The target here is a DUF1439 domain-containing protein from Methylococcales, possibly shown as just one domain of the full sequence. DUF marks a domain family named before its function was known.

The target's sequence: MTLLQKLRLVFVGFLLWVLTTSAQAFSYTVTVSEQELQAYLSLIKPLEKRSRLYRITLSDPRVNLIQGDERIHFSVQMALSLLGAVHSQGRAEVSGEVEYNPETSQFFLIRPKVEAIEVAGIPERTSQKIKSVLQKVIGTAFSKVKVYQLQDHDVKQKMLKAFLESVVVGQDEQLRLTLKVF

The site combines strands, loops and a helical stretch. Leu80, Leu82, Leu83, Ala85 and Val86 offer a greasy surface, with His87 and Ser88 beside it. Ile130, Val133, Val137 and Ala141 add nonpolar helical surface, while Lys49, Arg52, Lys129 and Lys136 bring positive charge.

The binder is a 64-residue miniprotein with two helices, here called the first and second. It began as the reference, without a pose that could be trusted.

The starting binder: MIELDDEFWDELFDRLDKFLDKLLEEYKKKGKELTEEDFDKYFDENGDDLEKFMKKFFAEKAKE

Computed backbone of the complex, before any changes:
């Protein structure tokens, strides 16, 4: 048996060994309750968007996981200022699909939908116009929104940064996280 | 403090809707994806008519 034939046998044996072991990728599901998710959301600082015409502040985000709904729902408080002269407050409910990027450890809300909007002192008819305009804006310029970044200072989050591959909203009102350990 | 009535909100959002439709049509013709930065720039560069409308309305309400 020549040296080349011995090398071929070793290579074939290695390939067979790899095929048998590579079929056993370890993955498992972890669930996150709405309460746990809300605790993380409560740490997010208010977001401000401004131009020469307006100032919008978003604060007090609240999550709602609904049985049988694969979309995650968020409610946020809004404060609006127009030309520094007119001030209004309201609350918006937005839903979307959750996407996780394992390379950046970032969570996104994609394909967002404005579910409801309530602005103080504004009639329901006008609120529907506001909802329609916001949906147009969100559906185009803000169709993918970063909602969370996993942090290094939390042991659970450090483990998720290492192993988390995907996330979905389960039909049982929980987030289902798929971890892949290699 | 200026109170805003239904007429103001109706006209404001009608103008906003037309303003946004014009932007979206422009980007569709170019075949480009609209980014948040592009939206902000367009709003700042083309927002004069919206600003004039709001200023005129606020000035009229301040006289009442």
């Amino acid at each position: 048996m020549t040296l080349l034939q011995k090398l071929r046998l070793v290579f074939v044996g290695f390939l067979l060994w790899v095929l048998t072991t590579s079929a056993q990728a370890f993955s498992y599901t972890v669930t996150v309750s709405e309460q746990e998710l809300q605790a993380y959301l409560s740490l997010i600082k208010p977001l401000e968007k401004r131009s020469r015409l307006y100032r919008i502040t978003l604060s007090d985000p609240r999550v709602n996981l609904i049985q049988g709904d694969e979309r995650i729902h968020f409610s946020v408080q809004m404060a609006l200022s127009l030309l520094g002269a007119v001030h209004s407050q309201g609350r918006a409910e937005v839903s979307g699909e959750v996407e996780y990027n394992p390379e950046t450890s970032q969570f996104f809300l994609i394909r967002p939908k404005v579910e409801a909007i309530e602005v103080a002192g504004i009639p329901e008819r006008t609120s529907q116009k506001i909802k329609s305009v916001l949906q147009k804006v969100i559906g185009t310029a803000f169709s993918k929104v970063k909602v969370y970044q996993l942090q290094d200072h939390d042991v659970k989050q450090k483990m998720l940064k290492a192993f988390l591959e995907s996330v979905v909203v389960g039909q049982d009102e929980q987030l289902r996280l798929t971890l892949k350990v290699f | 403090m200026i109170e805003l009535d239904d007429e103001f909100w109706d006209e404001l959002f009608d103008r906003l809707d037309k303003f946004l439709d014009k932007l979206l049509e422009e980007y569709k013709k170019k075949g480009k994806e609209l980014t948040e930065e592009d939206f902000d720039k367009y709003f700042d560069e083309n927002g004069d008519d919206l600003e004039k409308f709001m200023k005129k309305f606020f000035a009229e309400k301040a006289k009442e």

Every structure and outcome below is a model's prediction, and experiments might show something different.

## Trial 1: positions 13, 36 and 39

Three swaps went in together: phenylalanine 13 to isoleucine on the first helix, and glutamate 36 to glycine and phenylalanine 39 to histidine on the second. The set was predicted to bind worse, so the reference stayed. Neither version had a reliable pose, so contacts could not explain the drop. One possible reason is that histidine is more polar than the phenylalanine it replaced.

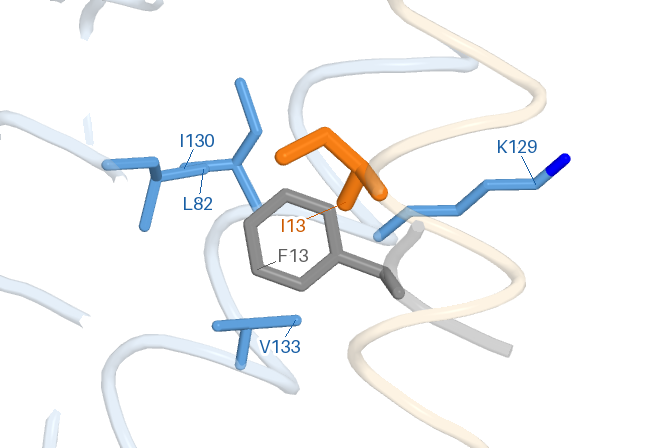
Phenylalanine 13 to isoleucine, with the old side chain gray, the new one orange, and the target's Leu82, Lys129, Ile130 and Val133 blue. Here and below, any dashes link polar atoms that lie close in one sampled model; only those that persist from model to model count as bonds in the text.

## Trial 2: positions 6, 21 and 54

The swaps were aspartate 6 to lysine and aspartate 21 to asparagine on the first helix, with methionine 54 to glutamate on the second. This version underperformed the reference in silico and was dropped. Again there was no dependable pose on either side. Two of the swaps removed negative charge from the binder, which may have suited a site rich in lysine and arginine less well.

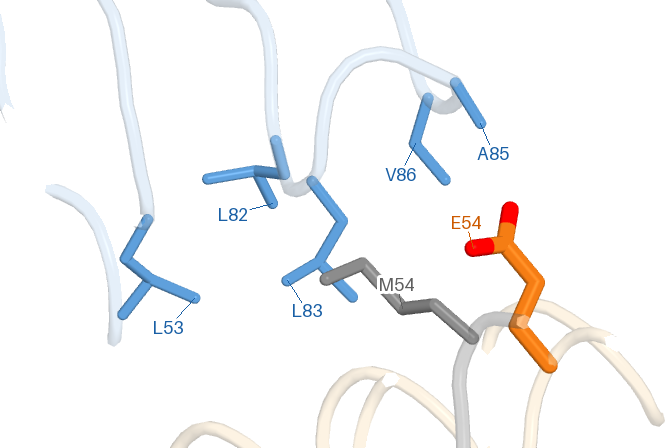
Methionine 54 to glutamate, shown with the target's Leu53, Leu82, Leu83, Ala85 and Val86.

## Trial 3: positions 13, 35 and 51

Here phenylalanine 13 became tyrosine on the first helix, threonine 35 became serine in the loop between helices, and glutamate 51 became glutamine on the second helix. Predicted binding was reduced, and the reference held. With no trustworthy contacts before or after, the cause stayed open; the loss of charge at position 51 was one candidate.

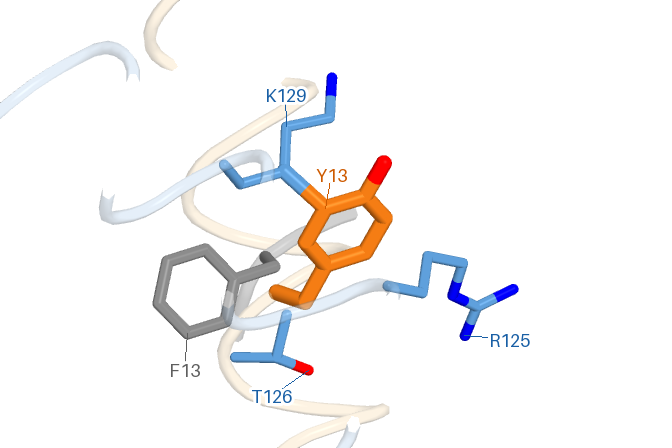
Phenylalanine 13 to tyrosine, with the old binder laid onto the new pose, near the target's Arg125, Thr126 and Lys129.

## Trial 4: positions 13, 20, 47 and 50

Four swaps came next: phenylalanine 13 to isoleucine and leucine 20 to lysine on the first helix, then glycine 47 to threonine and leucine 50 to tryptophan on the second. The modelled interaction got weaker, so none was kept. No firm pose existed to show why. Lysine 20 put a charge where a greasy side chain had been, which may have disturbed the binder itself.

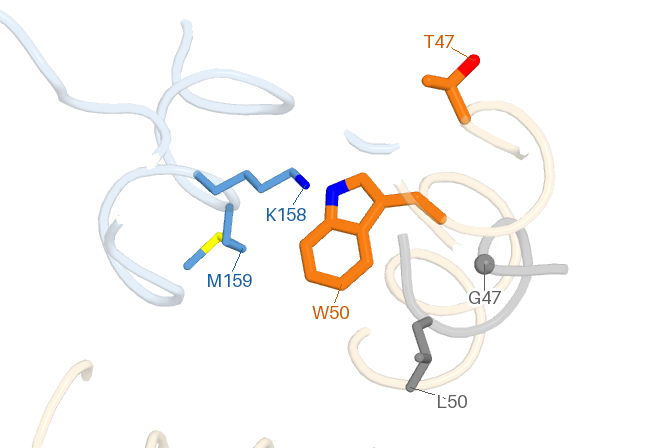
Leucine 50 to tryptophan and glycine 47 to threonine, with the old binder laid onto the new pose, near the target's Lys158 and Met159.

## Trial 5: positions 2, 43 and 51

The swaps were isoleucine 2 to threonine in the opening loop, and phenylalanine 43 to histidine and glutamate 51 to aspartate on the second helix. Together they were predicted to bind worse than the reference, which remained in place. The poses were too uncertain to assign contacts, but two nonpolar side chains had given way to more polar ones, a plausible cost.

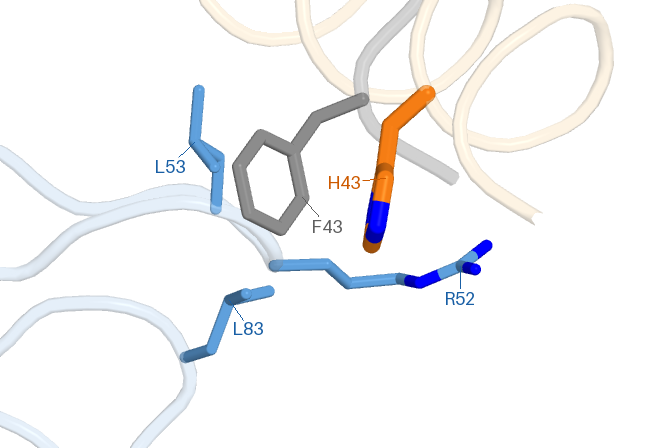
Phenylalanine 43 to histidine, with the old binder laid onto the new pose, near the target's Arg52, Leu53 and Leu83.

## Trial 6: positions 13, 39, 48 and 58

Phenylalanine 13 went to leucine on the first helix; on the second, phenylalanine 39 went to tryptophan, aspartate 48 to glycine and phenylalanine 58 to leucine. Predicted binding was essentially unchanged, and the reference was retained. The new model did show contacts: Leu13 against the target's Lys129 and Ile130, Trp39 against Val137 and Ala141, and Leu58 against Leu83 and Ala85. Gly48 had no lasting contact. Three of the swaps kept a nonpolar side chain, which may be why little changed.

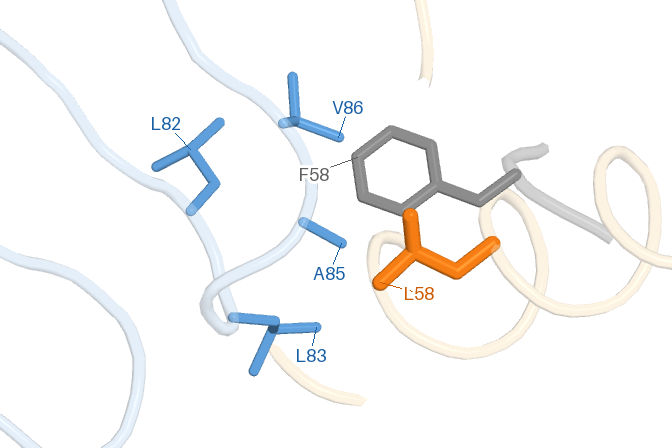
Phenylalanine 58 to leucine, beside the target's Leu82, Leu83, Ala85 and Val86.

## Trial 7: positions 2, 13 and 54

This set held isoleucine 2 to valine in the opening loop, phenylalanine 13 to tryptophan on the first helix and methionine 54 to isoleucine on the second. In silico it came out level with the reference, which stayed. Neither model gave a reliable pose. All three swaps exchanged one largely nonpolar side chain for another, consistent with a small effect.

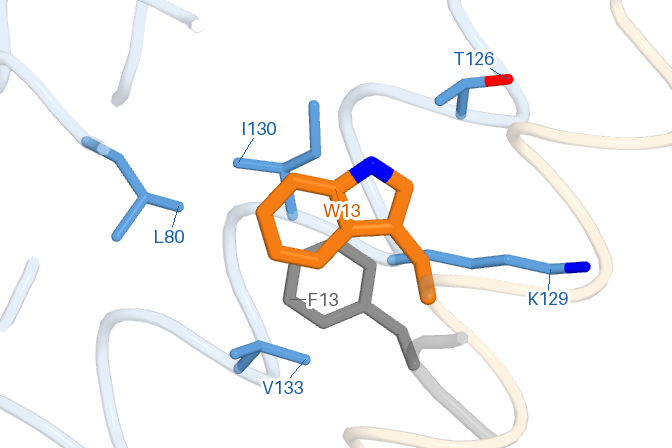
Phenylalanine 13 to tryptophan, with the target's Leu80, Thr126, Lys129, Ile130 and Val133.

## Trial 8: positions 12, 34, 54 and 58

Leucine 12 became phenylalanine on the first helix, leucine 34 became valine in the connecting loop, and methionine 54 and phenylalanine 58 both became isoleucine on the second helix. The combination outperformed the reference in silico and replaced it. Phe12 now met the target's Leu82, Val34 met Thr140, Ile54 met Leu82 and Leu83, and Ile58 met Val86. Nonpolar side chains on a largely nonpolar surface probably helped, though the four could not be separated.

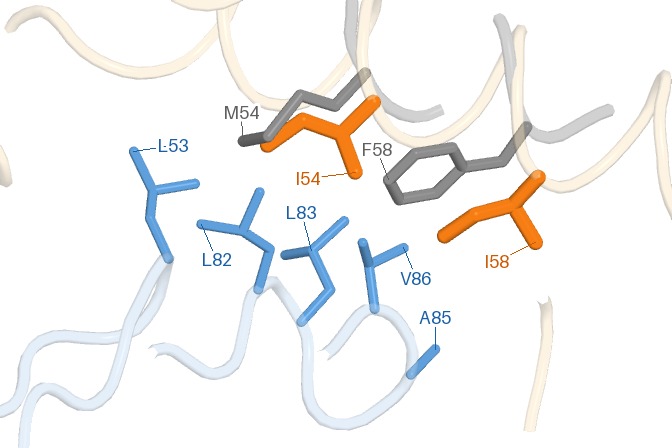
Phenylalanine 58 and methionine 54, both to isoleucine, around the target's Leu53, Leu82, Leu83, Ala85 and Val86.

## Trial 9: positions 10, 12, 44 and 58

The swaps were aspartate 10 to glutamate and phenylalanine 12 to valine on the first helix, with aspartate 44 to asparagine and isoleucine 58 to valine on the second. The modelled interaction weakened, and the reference was kept. In it, Asp10 formed salt bridges with the target's Arg125 and Lys129 and a hydrogen bond to Thr126; Phe12 lay on Leu82, Ile58 on Val86, and the backbone of residue 44 hydrogen-bonded to Arg52. The new version lost its dependable pose. The smaller valines may have offered too little greasy surface.

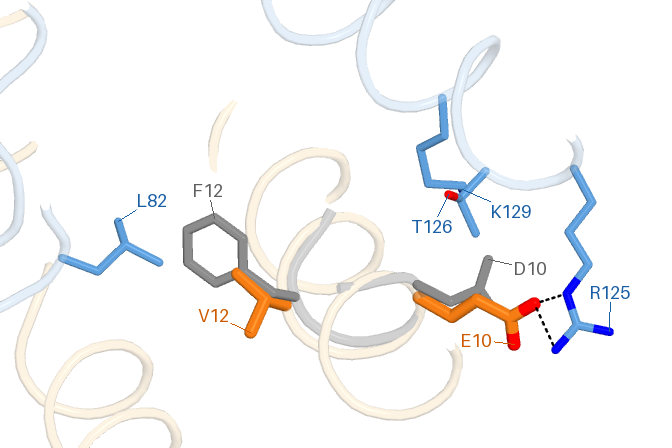
Aspartate 10 to glutamate and phenylalanine 12 to valine, near the target's Leu82, Arg125, Thr126 and Lys129.

## Trial 10: positions 2, 44, 47 and 51

Isoleucine 2 went to threonine in the opening loop; on the second helix, aspartate 44 went to proline, glycine 47 to aspartate and glutamate 51 to leucine. Predicted binding fell sharply, so the reference stood. Before the swaps, Glu51 held a salt bridge with the target's Arg52 and touched Leu53 and Leu83, the backbone at 44 hydrogen-bonded to Arg52, and residues 2 and 47 made only slight contact. Afterwards no pose was reliable. Uncharged Leu51 could not form that salt bridge, a likely part of the loss.

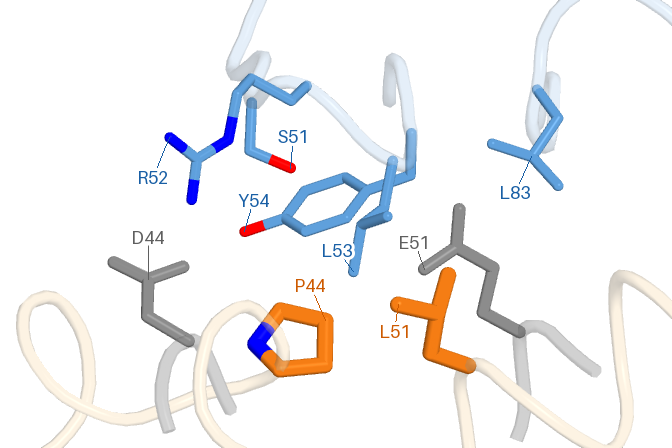
Glutamate 51 to leucine and aspartate 44 to proline, near the target's Ser51, Arg52, Leu53, Tyr54 and Leu83.

## Trial 11: positions 2, 8 and 36

Isoleucine 2 to valine, in the opening loop, joined phenylalanine 8 to leucine on the first helix and glutamate 36 to aspartate on the second. Binding was predicted to be about the same, and the reference was not replaced. Leu8 lost the contact Phe8 had made with the target's Leu82, and Val2 lost a faint touch on Ala85 and Val86. Asp36 kept the salt bridge with Lys49, as its matching charge would allow, but not the packing on Lys49 and Ala141. Small gains and losses elsewhere may have balanced out.

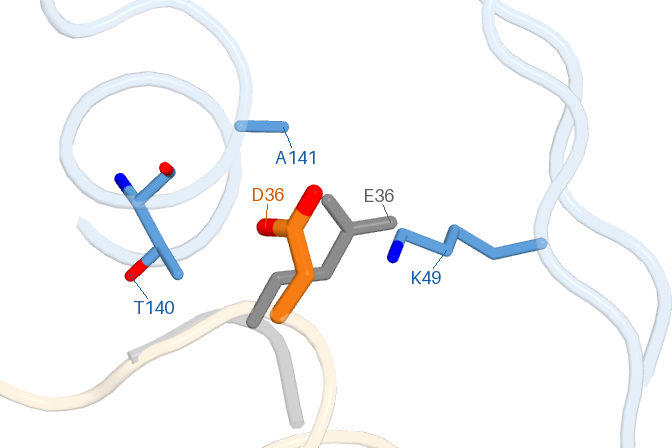
Glutamate 36 to aspartate, with the target's Lys49, Thr140 and Ala141.

## Trial 12: position 1

A single swap was made: methionine 1 to serine, at the start of the opening loop. It was predicted to bind better and became the reference. Yet Met1 had rested on the target's His87, and Ser1 only grazed it. Asp10 gained contact with Thr126, but the contacts do not clearly explain the improvement.

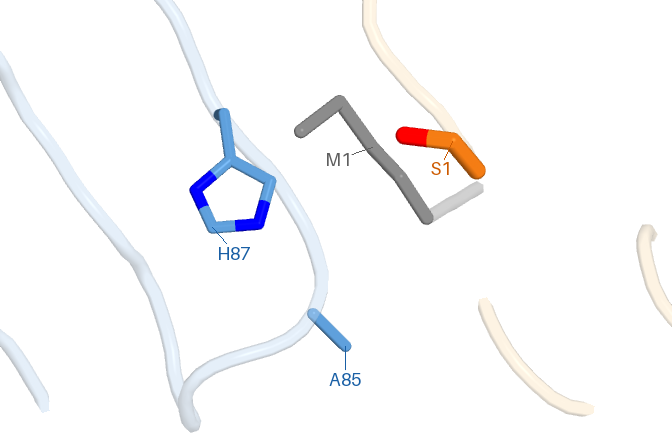
Methionine 1 to serine, beside the target's Ala85 and His87.

## Trial 13: positions 4, 13 and 17

Leucine 4 became methionine in the opening loop, while phenylalanine 13 became valine and aspartate 17 became glycine on the first helix. The modelled interaction got stronger, and this version took over as the reference. Leu4 had made only a slight contact with the target's Ala120; Met4 packed against Leu80, Leu82, Val86, His87 and Ser88, and its backbone hydrogen-bonded to that of His87. Val13 kept Ile130 and added Lys129 and Val133. Gly17 gave up a salt bridge with Lys136. The nonpolar contacts of Met4 and Val13 may have outweighed that loss, but the trial did not isolate them.

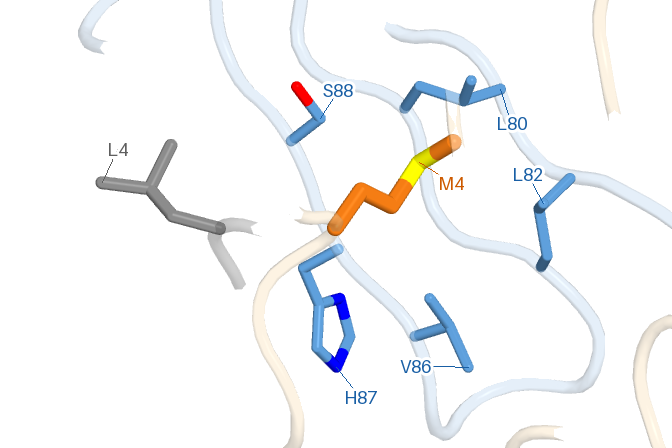
Leucine 4 to methionine, with the old binder laid onto the new pose, near the target's Leu80, Leu82, Val86, His87 and Ser88.

## Trial 14: positions 3, 4, 36 and 54

Two swaps fell in the opening loop, glutamate 3 to aspartate and methionine 4 to glutamate, and two on the second helix, glutamate 36 to valine and isoleucine 54 to threonine. The result was far worse predicted binding, and the reference remained. Asp3 gained a hydrogen bond to the backbone of the target's His87, and Thr54 still touched Leu82 and Leu83. But Glu4 lost every steady contact of Met4, and Val36 lost the salt bridge with Lys49. A charged side chain at position 4 probably suited that greasy patch poorly.

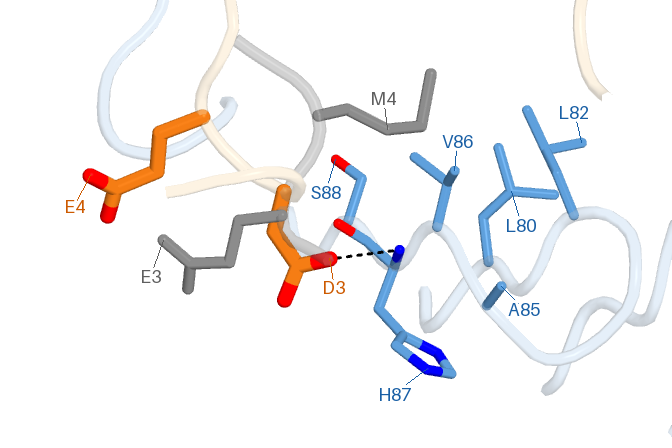
Methionine 4 to glutamate and glutamate 3 to aspartate, near the target's Leu80, Leu82, Ala85, Val86, His87 and Ser88.

## Trial 15: position 55

The one swap was lysine 55 to arginine, on the second helix. Predicted binding did not move appreciably, and the reference was left as it was. Both side chains packed against the target's Leu83, and both carry a positive charge, which fits the flat result.

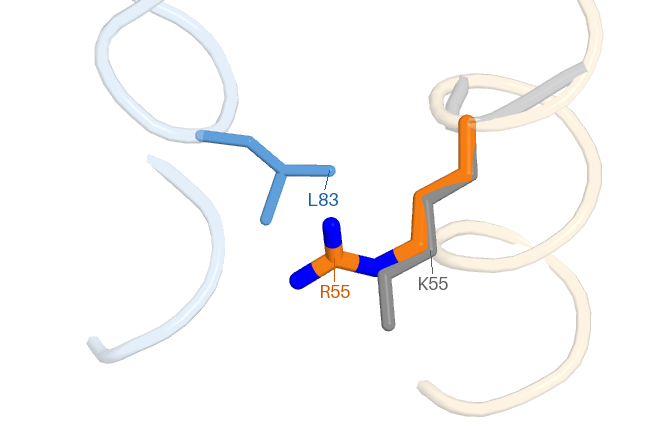
Lysine 55 to arginine, beside the target's Leu83.

## Where the design ended

The best design overall was the one from trial 13, predicted to bind far better than the start and with a confident modelled interface.

The final binder: SIEMDDEFWDEFVDRLGKFLDKLLEEYKKKGKEVTEEDFDKYFDENGDDLEKFIKKFIAEKAKE

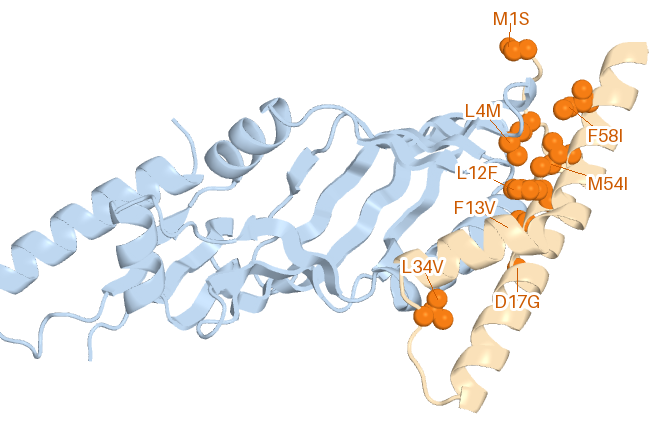
The whole final complex, with the target pale blue, the binder pale orange, and the side chains that differ from the start as orange spheres.

## What this target wants from a binder

The predictions favor nonpolar side chains over the target's greasy strands and loops. In the final model, Met4, Phe8, Phe12, Ile54 and Ile58 do this work around Leu82, Leu83 and Val86. Sets that put glutamate at position 4, or glutamate or threonine at 54, fared worse, though always alongside other swaps.

Along the target's helical surface, Val13, Leu16 and Phe39 supply nonpolar contact. Position 13 appeared in winning, neutral and losing sets, so no single best residue emerges there. At 39, tryptophan came in a neutral set and histidine in a losing one, which leans towards a large, greasy aromatic.

Acidic side chains suit the positive rim: Asp10 and Asp14 pair with Lys129, Asp21 with Lys136, Glu36 and Asp40 with Lys49, and Asp48 and Glu51 with Arg52. No replacement at 51 came in a set that improved predicted binding. Not every such pair is essential, since the best design gave up the one at position 17.

What the predictions advise against is charge facing the greasy patch, and neutral residues in place of the acids at 36 and 51. Only the swaps at positions 1 and 55 were tested alone: serine was favored at 1, and lysine and arginine were interchangeable at 55. The other lessons come from combined swaps and remain tentative.